# Substitutions in a nanobody designed against an acylphosphatase

The target is an acylphosphatase from Lactobacillaceae: MRKEIYLYGDTSFGGAKYFAQQNAMTLNLTGLSKKDKEKIIIEVQGPESTLDKYLKKVSKGSPFFKVTKVESKDIDEVSKEKTFAIK

The starting nanobody, numbered sequentially along its chain: EVQLVESGGGLVQAGGSLRLSCAASGFLSSGNFMYWYRQAPGKEREWVAAIASSGITKYADSVKGRFTISRDNSKNTVYLQMNSLKPEDTAVYYCNVLDILSESFSVEYWGQGTQVTVSS

In silico complex, binder last:
């Protein structure tokens, strides 16, 4: 399963993409993160139950990325993805 | 491999002060974020303070005005000056580092913790 997640918040400190990456790596998930204005866009792929845990973890944010709004949807899987990339 | 070692914990009277240190043994990149967390008995681990390699700081509301986070980039060391300590500050304090190794890769490290006990 693959999800697209939008995390809205203050992205000015530059750490939010790496926060998304570390949470995915800890859960052995693949995908990508990228910054788009006032949000971080995450695509994350793995087992559904693990994706649910991931979504809950990242929705809480971090000290340098306070999340004010979260949106998610299911999207098509990507074959042969082995990493969590920063875009 | 980087290891984080906390020090400076101990027993102190309410109203007193302690200074915690956390030194990274090993190589950190020039871009990183350093954090203090704490965990009291029977409670979840909670964030206390954070400092970016740029020097920008953030604090939990419960410690604002009493605690000061600082860092020495030449020693890869983060400090937590804790003033006006209260019994509710009693916890194990943990150091945490998010090290940005490249535009596409990061690593997270945790220390073993240091006990702070504030008696009334």
């Amino acid at each position: 399963m693959r999800k697209e997640i939008y995390l809205y918040g203050d992205t000015s400190f530059g750490g939010a993409k790496y926060f998304a990456q570390q949470n995915a790596m800890t859960l052995n998930l693949t995908g990508l993160s990228k910054k788009d204005k006032e949000k971080i866009i995450i695509e994350v792929q793995g087992p559904e139950s693990t994706l649910d845990k991931y979504l809950k973890k990242v929705s809480k944010g971090s000290p340098f990325f306070k999340v004010t709004k979260v949106e998610s949807k299911d999207i098509d899987e990507v074959s042969k993805e082995k990493t969590f990339a920063i875009k | 491999e980087v290891q984080l070692v906390e020090s400076g914990g101990g027993l102190v009277q309410a109203g007193g002060s302690l200074r915690l240190s956390c030194a990274a043994s090993g190589f950190l990149s020039s871009g990183n974020f350093m954090y203090w967390y704490r965990q009291a008995p029977g409670k979840e681990r909670e964030w206390v303070a954070a400092i970016a390699s740029s020097g920008i700081t953030k604090y939990a509301d419960s410690v604002k005005g009493r605690f000061t986070i600082s860092r020495d980039n030449s020693k890869n060391t983060v400090y937590l000056q804790m003033n006006s300590l209260k019994p509710e500050d009693t916890a194990v304090y943990y150091c945490n580092v998010l090290d940005i190794l490249s535009e596409s890769f990061s690593v997270e490290y945790w220390g073993q913790g240091t006990q702070v006990t504030v008696s009334s």

Nothing here was measured; every structure and every effect on binding is a prediction.

## Trial 1: A52M and F105L

A52M in CDR2 was combined with F105L in CDR3. The starting design could not be placed reliably on the target, so neither old residue had assignable contacts. As far as predicted binding went, the pair was detrimental. The variant had no dependable placement either, leaving no structural explanation, and the starting design remained the running best.

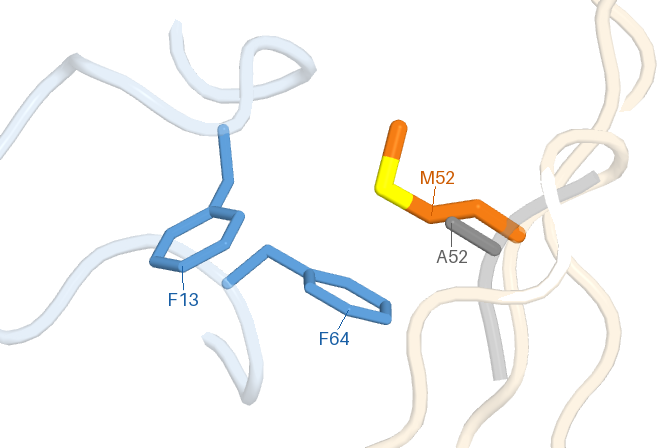
A52M near target F13 and F64, with the old side chain in gray, the new one in orange and target residues in blue. Each close-up shows one of several predicted models, with close polar atoms joined by dashes; the description keeps to bonds found in a majority of the models.

## Trial 2: G31K and F105L

F105L was next paired with G31K in CDR1, again with no known contacts for the old residues. The model indicated improved binding, and both were carried forward.

A defined complex emerged, with binder K31 lying against target Y18 and hydrogen bonding to it, while binder L105 grazed target Q21 and M25. Since F105L was common to both trials, the difference lay in its partner, and the lysine's long polar side chain may have helped locate CDR1.

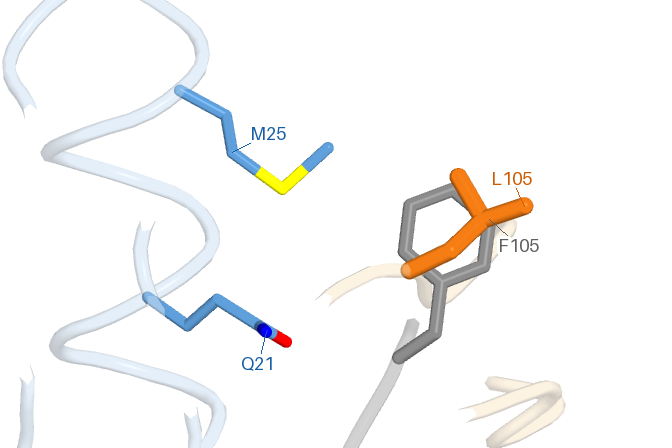
F105L beside target Q21 and M25.

## Trial 3: S106D

Binder S106, in CDR3, hydrogen bonded to target Q21 and Q22, with a further bond from its backbone to Q22. Relative to the running best, S106D was predicted to make the binder far less potent. The variant lost its defined placement. Aspartate is larger than serine and charged, and probably could not be accommodated where the loop ran so close to the target helix.

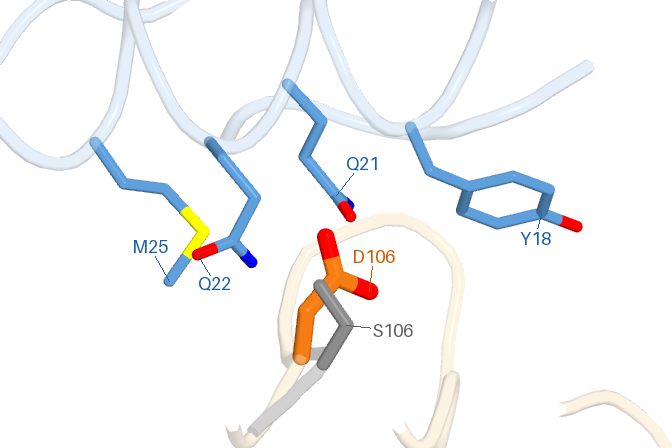
S106D laid onto the earlier design's pose, with target Y18, Q21, Q22 and M25.

## Trial 4: F33M and E103L

F33M replaced a CDR1 ring that rested on target F13, G14, G15 and Y18. E103L replaced a CDR3 glutamate that formed a salt bridge with target K87 and made backbone hydrogen bonds to target Q21 and I86.

With both in place, the modelled binder badly underperformed the running best, and no reliable complex was found. Losing either the flat ring or the charge pair could have been responsible.

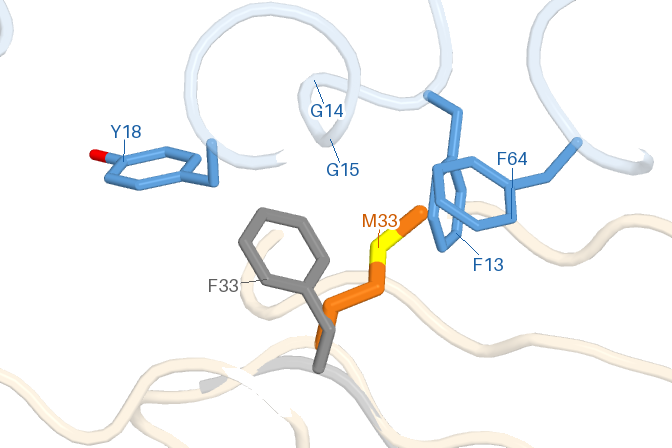
F33M laid onto the earlier design's pose, with target F13, G14, G15, Y18 and F64.

## Trial 5: A52M and S106G

A52M returned, now alongside S106G. Binder A52 touched target F13, and binder S106 held its hydrogen bonds to target Q21 and Q22. The pair was expected to improve binding and became the running best.

Binder M52 reached both F13 and F64 of the target, while G106 bonded to both glutamines through its backbone. The whole binder shifted: its Y35 and A50 met target P63, its F33 traded target F13 and G14 for F64, and its K31 no longer lay against target Y18. Methionine plausibly filled space between the aromatic rings while glycine let the loop settle closer. Given trial 1, the value of A52M may have depended on its neighbors.

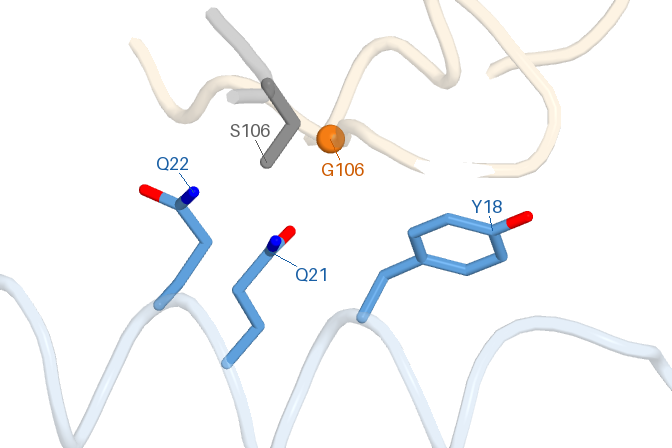
S106G beside target Y18, Q21 and Q22.

## Trial 6: Y35R and V107Q

Y35R changed the CDR1 tyrosine resting on target P63, and V107Q changed a CDR3 valine that only brushed target Q22. For predicted binding, the combination was strongly detrimental, and the binder could no longer be positioned with confidence. Aromatic rings stack well against proline, so a flexible, charged arginine may have been a poor replacement, although the longer glutamine could also have contributed.

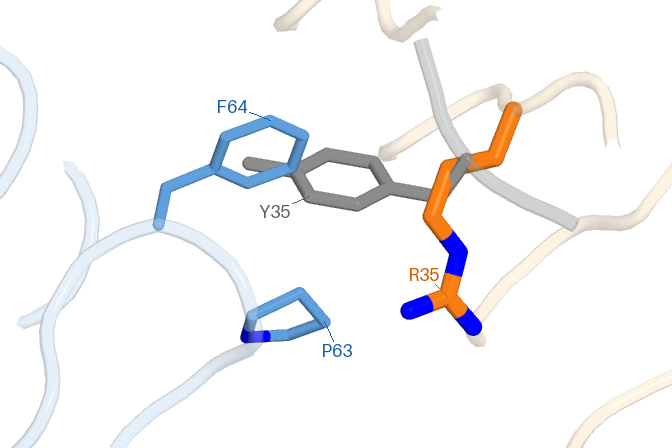
Y35R near target P63 and F64.

## Trial 7: Y35F and L105N

Y35F removed just the hydroxyl from the ring touching target P63. It came with L105N, at a leucine in slight contact with target Y18, Q21 and I86. The model returned severely impaired binding, with no settled complex. Because the ring survived, either the hydroxyl mattered or the polar asparagine was unsuitable at binder position 105; the pairing left this unresolved.

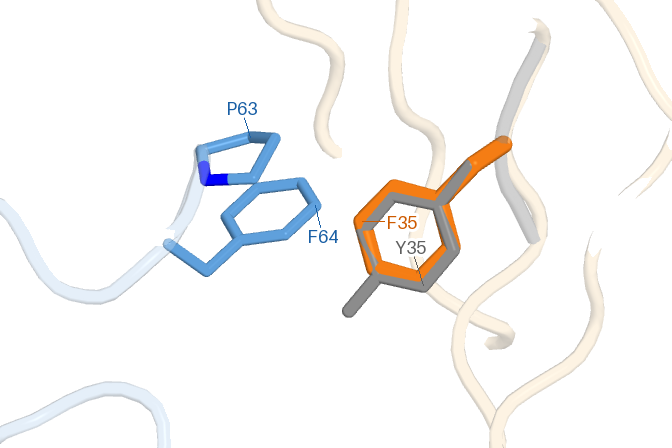
Y35F laid onto the earlier design's pose, with target P63 and F64.

## Trial 8: I56T

Binder I56, in CDR2, leaned against target F13. By prediction, I56T left the binder much less potent than the running best, and this substitution alone abolished reliable placement. Threonine keeps the branched shape but is shorter and polar, which suggested that the target's phenylalanine needed hydrophobic cover from this position.

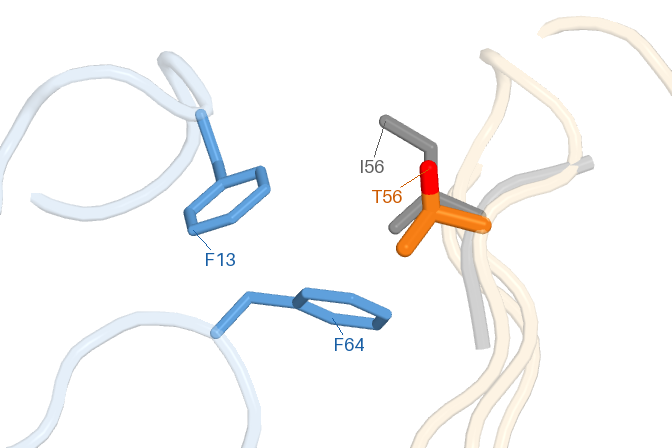
I56T laid onto the earlier design's pose, with target F13 and F64.

## Trial 9: Y35D and L98T

Y35D altered the binder's contact with target P63, and L98T altered a CDR3 leucine lying against target Y18. With these in place, the binder fell far short of the running best in the prediction and had no trustworthy position. Both put small polar side chains against ring surfaces, probably sacrificing hydrophobic contact and, for aspartate, burying a charge.

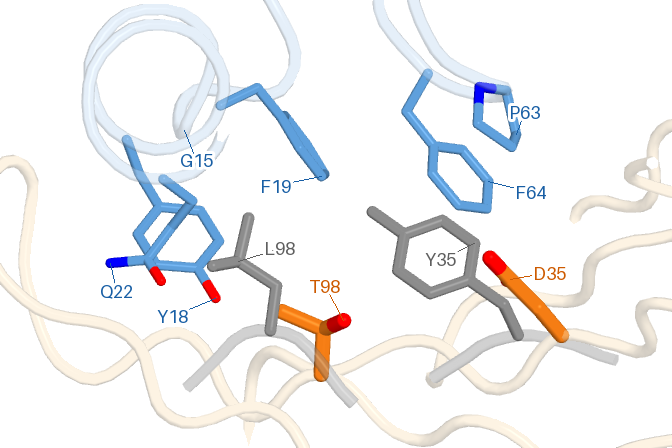
L98T and Y35D with target G15, Y18, F19, Q22, P63 and F64.

## Trial 10: I100P and L105M

Both I100P and L105M lay in CDR3, where I100 rested on target Y18 and L105 skimmed target Y18, Q21 and I86. The pair was expected to weaken binding greatly, and the complex became undefined. Proline restricts the backbone and offers less side chain to the tyrosine, making it the likelier cause, though the methionine was not tested alone.

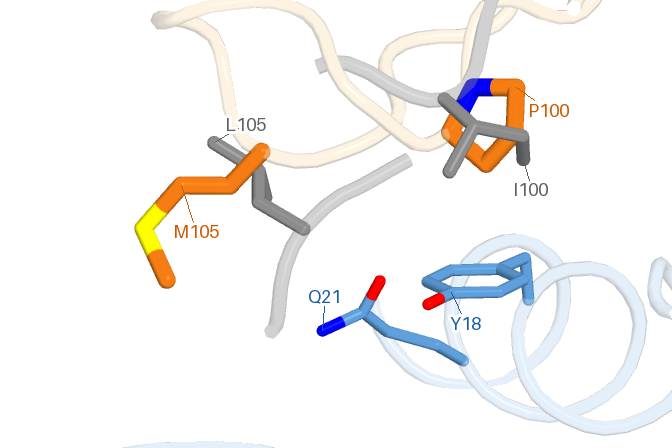
L105M and I100P laid onto the earlier design's pose, with target Y18 and Q21.

## Trial 11: F33W

F33W enlarged the binder ring that sat against target G15 and F64. In terms of predicted binding, it was detrimental.

The complex held, and W33 added target G14 to those contacts, but the backbone of binder S102 lost its hydrogen bond to target Y18. Glycines leave a shallow surface that suits a flat ring, yet the indole may have been too broad to fit without disturbing its surroundings.

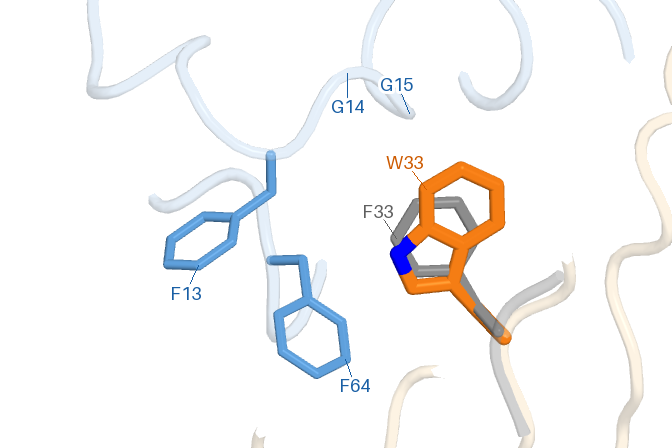
F33W against target F13, G14, G15 and F64.

## Trial 12: L101R

Binder L101, in CDR3, made no persistent contact with the target. For L101R the model gave improved binding, and the arginine was kept.

R101 made no lasting contact either, and the backbone bond from binder S102 to target Y18 disappeared, so the contacts did not explain the gain. Arginine may simply have suited an exposed position better. That same bond was lost in trial 11, so its loss alone was a poor guide to the outcome.

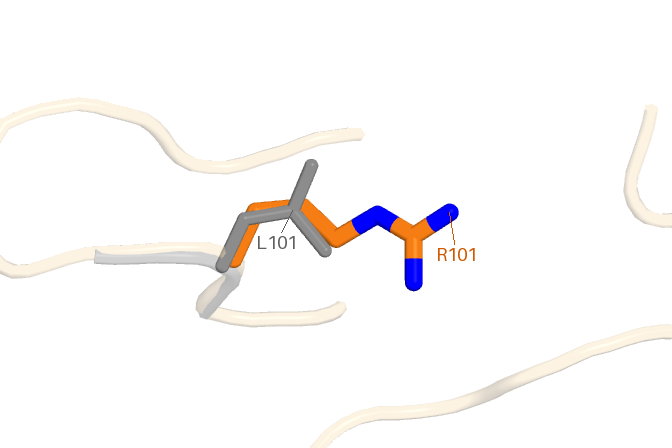
L101R, with no target residue close enough to be drawn.

## Trial 13: F33A and I100T

F33A removed the ring from target G15 and F64, while I100T shortened the side chain on target Y18. Together they were predicted to leave the binder far less potent than the running best. No dependable complex remained, presumably because hydrophobic contact was stripped from two binder loops at once.

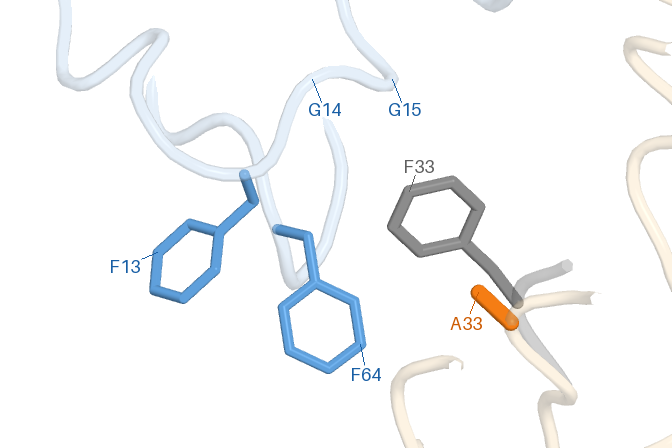
F33A laid onto the earlier design's pose, with target F13, G14, G15 and F64.

## Trial 14: M34T and V107A

M34T changed a CDR1 residue with no regular target contact, and V107A trimmed the valine that grazed target Q22. With both in place, the modelled binder outperformed the running best and replaced it.

Binder T34 still made no steady contact, and A107 still only brushed the target glutamine. The gains came elsewhere: binder L98 reached target F19 and Q22, and binder K58 hydrogen bonded to the backbone of target P63. Smaller side chains may have allowed closer seating, but neither substitution could be credited alone.

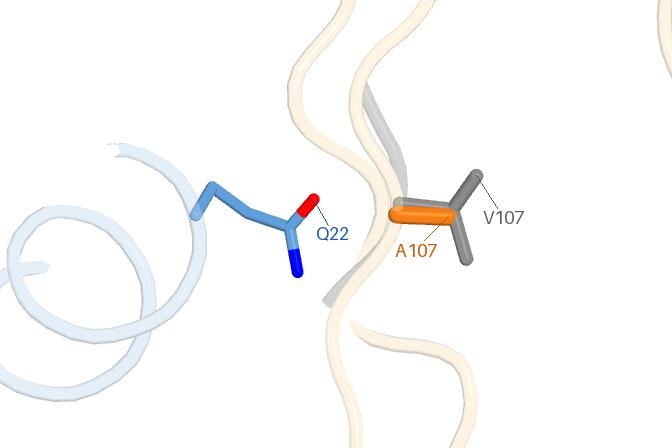
V107A beside target Q22.

## Trial 15: A50M

Binder A50, in CDR2, sat against target P63 and F64. A50M was expected to weaken binding sharply, and the variant could not be reliably placed. If a methyl group already reached the target loop, there was probably no room for methionine. The same exchange had been accommodated at binder position 52, so available space seemed to matter as much as hydrophobicity.

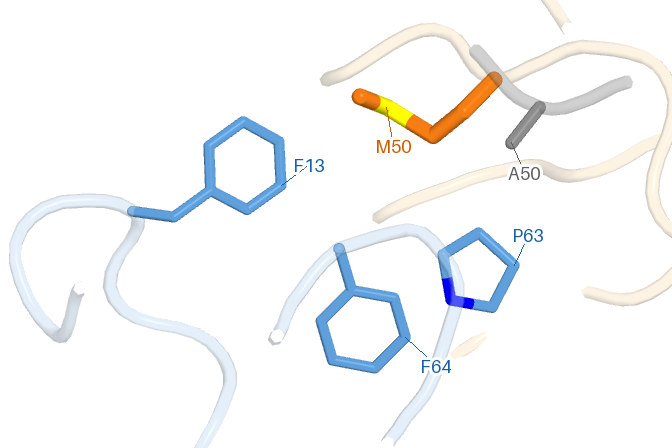
A50M near target F13, P63 and F64.

## Trial 16: S104Q and E108F

S104Q and E108F both lay in CDR3. Binder S104 bonded to target Q21 through its backbone, while binder E108 lay along target Q22 and bonded to it in the same way. As far as computed binding went, the pair was beneficial, and it was carried forward.

Both backbone bonds survived, and binder F108 covered target N23 as well as Q22. Binder L105 settled onto target M25, although binder K58 lost its bond to target P63. The ring plausibly buried more of the helix surface, but its effect was not separated from the glutamine's.

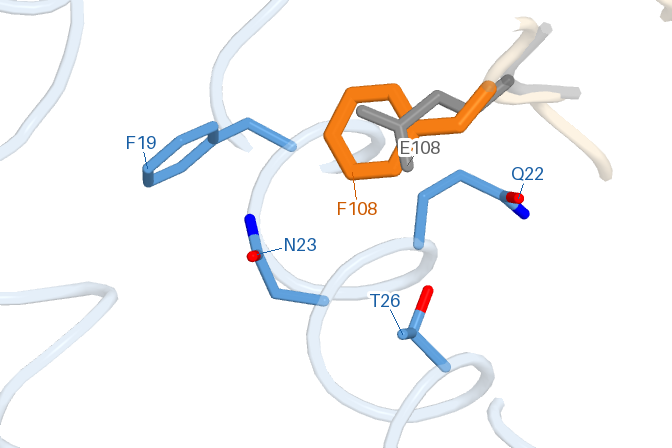
E108F with target F19, Q22, N23 and T26.

## Trial 17: L98V and G106W

L98V shortened the leucine touching target Y18 and F19. G106W added a large ring where the binder backbone bonded to target Q21 and Q22. The model showed greatly impaired binding and no well-defined complex. Tryptophan probably forced the loop off the helix, consistent with the aspartate in trial 3, and valine may also have fallen short of the aromatic pair.

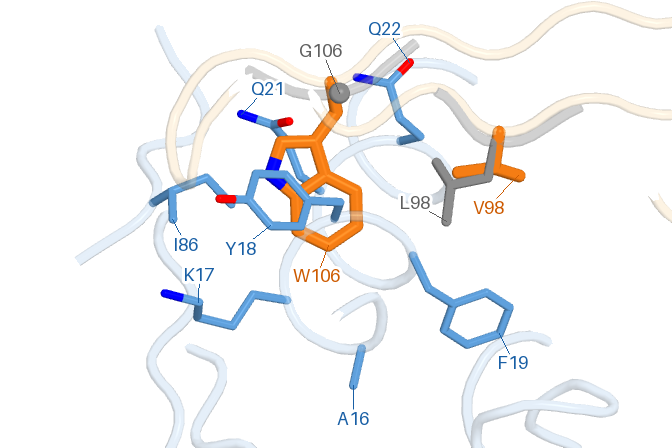
G106W and L98V laid onto the earlier design's pose, with target A16, K17, Y18, F19, Q21, Q22 and I86.

## Trial 18: L105G and A107M

L105G removed the side chain resting on target M25, and A107M lengthened the one skimming target Q22. The resulting binder was predicted to be much less potent than the running best.

A complex was still modelled, but binder G105 merely grazed target Y18, Q21 and I86, and binder M107 gained no firmer hold on target Q22. The lost contact with the target methionine and a more flexible loop were plausible causes, as was extra bulk at position 107.

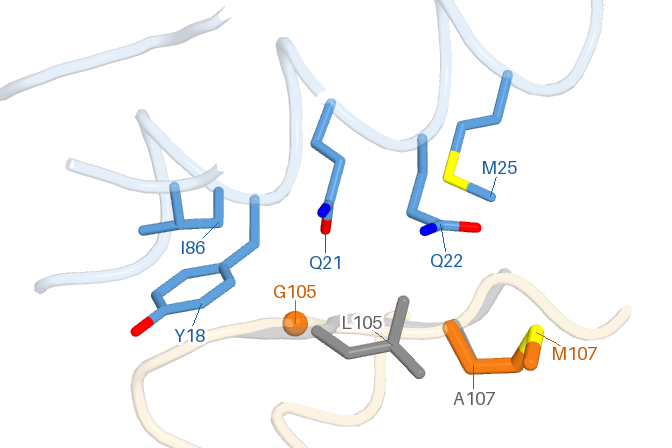
L105G and A107M with target Y18, Q21, Q22, M25 and I86.

## Trial 19: I51L and I100A

I51L changed a CDR2 residue in marginal contact with target F64, and I100A cut back the side chain on target Y18. With these in place, the binder was predicted to perform far below the running best, and its position became uncertain. Alanine likely left the tyrosine uncovered. Proline and threonine had fared similarly there, though each came with another substitution.

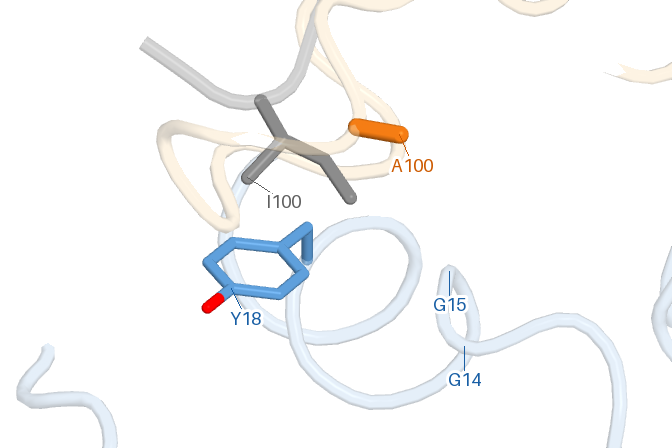
I100A laid onto the earlier design's pose, with target G14, G15 and Y18.

## The final design

The best design overall came from trial 16: EVQLVESGGGLVQAGGSLRLSCAASGFLSSKNFTYWYRQAPGKEREWVAAIMSSGITKYADSVKGRFTISRDNSKNTVYLQMNSLKPEDTAVYYCNVLDIRSEQLGAFYWGQGTQVTVSS

It carried G31K, M34T, A52M, L101R, S104Q, F105L, S106G, V107A and E108F. Its complex was confidently modelled, and its predicted binding was far better than the starting design's.

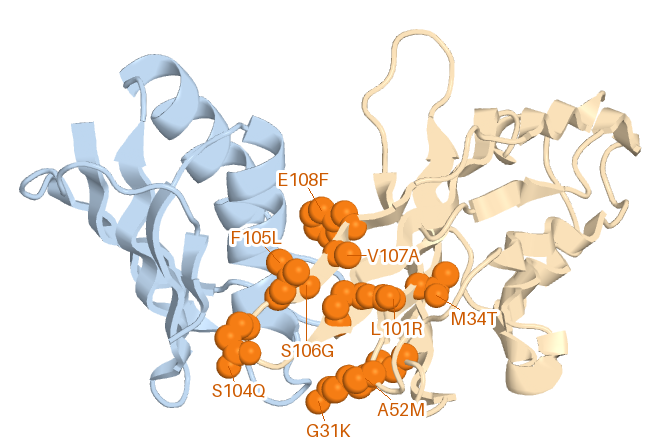
The final complex, with the target in pale blue, the binder in pale orange and side chains that differ from the start as orange spheres.

## What the target wants

The predictions favored hydrophobic cover for the target loops bearing F13, P63 and F64. Binder F33, M52 and I56 surrounded target F13, while binder Y35, W47 and A50 met target P63, and binder K58 lay across all three. Size mattered: phenylalanine was preferred to tryptophan at 33, alanine to methionine at 50, and isoleucine to threonine at 56. Among polar contacts, binder K31 bonded to the backbone of target F13, and framework E44 paired with target K60.

Along the target helix, the predictions favored full-length aliphatic side chains at binder 98 and 100 against target Y18 and F19, leucine at 105 against target M25, and phenylalanine at 108 over target Q22 and N23, although this evidence came from paired substitutions. The backbone of binder E103, Q104, G106 and F108 supplied hydrogen bonds to target Y18, Q21 and Q22, an arrangement that seemed best served by small residues at 106 and 107. Arginine was preferred to leucine at binder 101, away from the target.

The modelled results argued against bulk at binder 50 and 106, a negative charge at 106, and shorter or more polar replacements for the side chains covering the target's rings.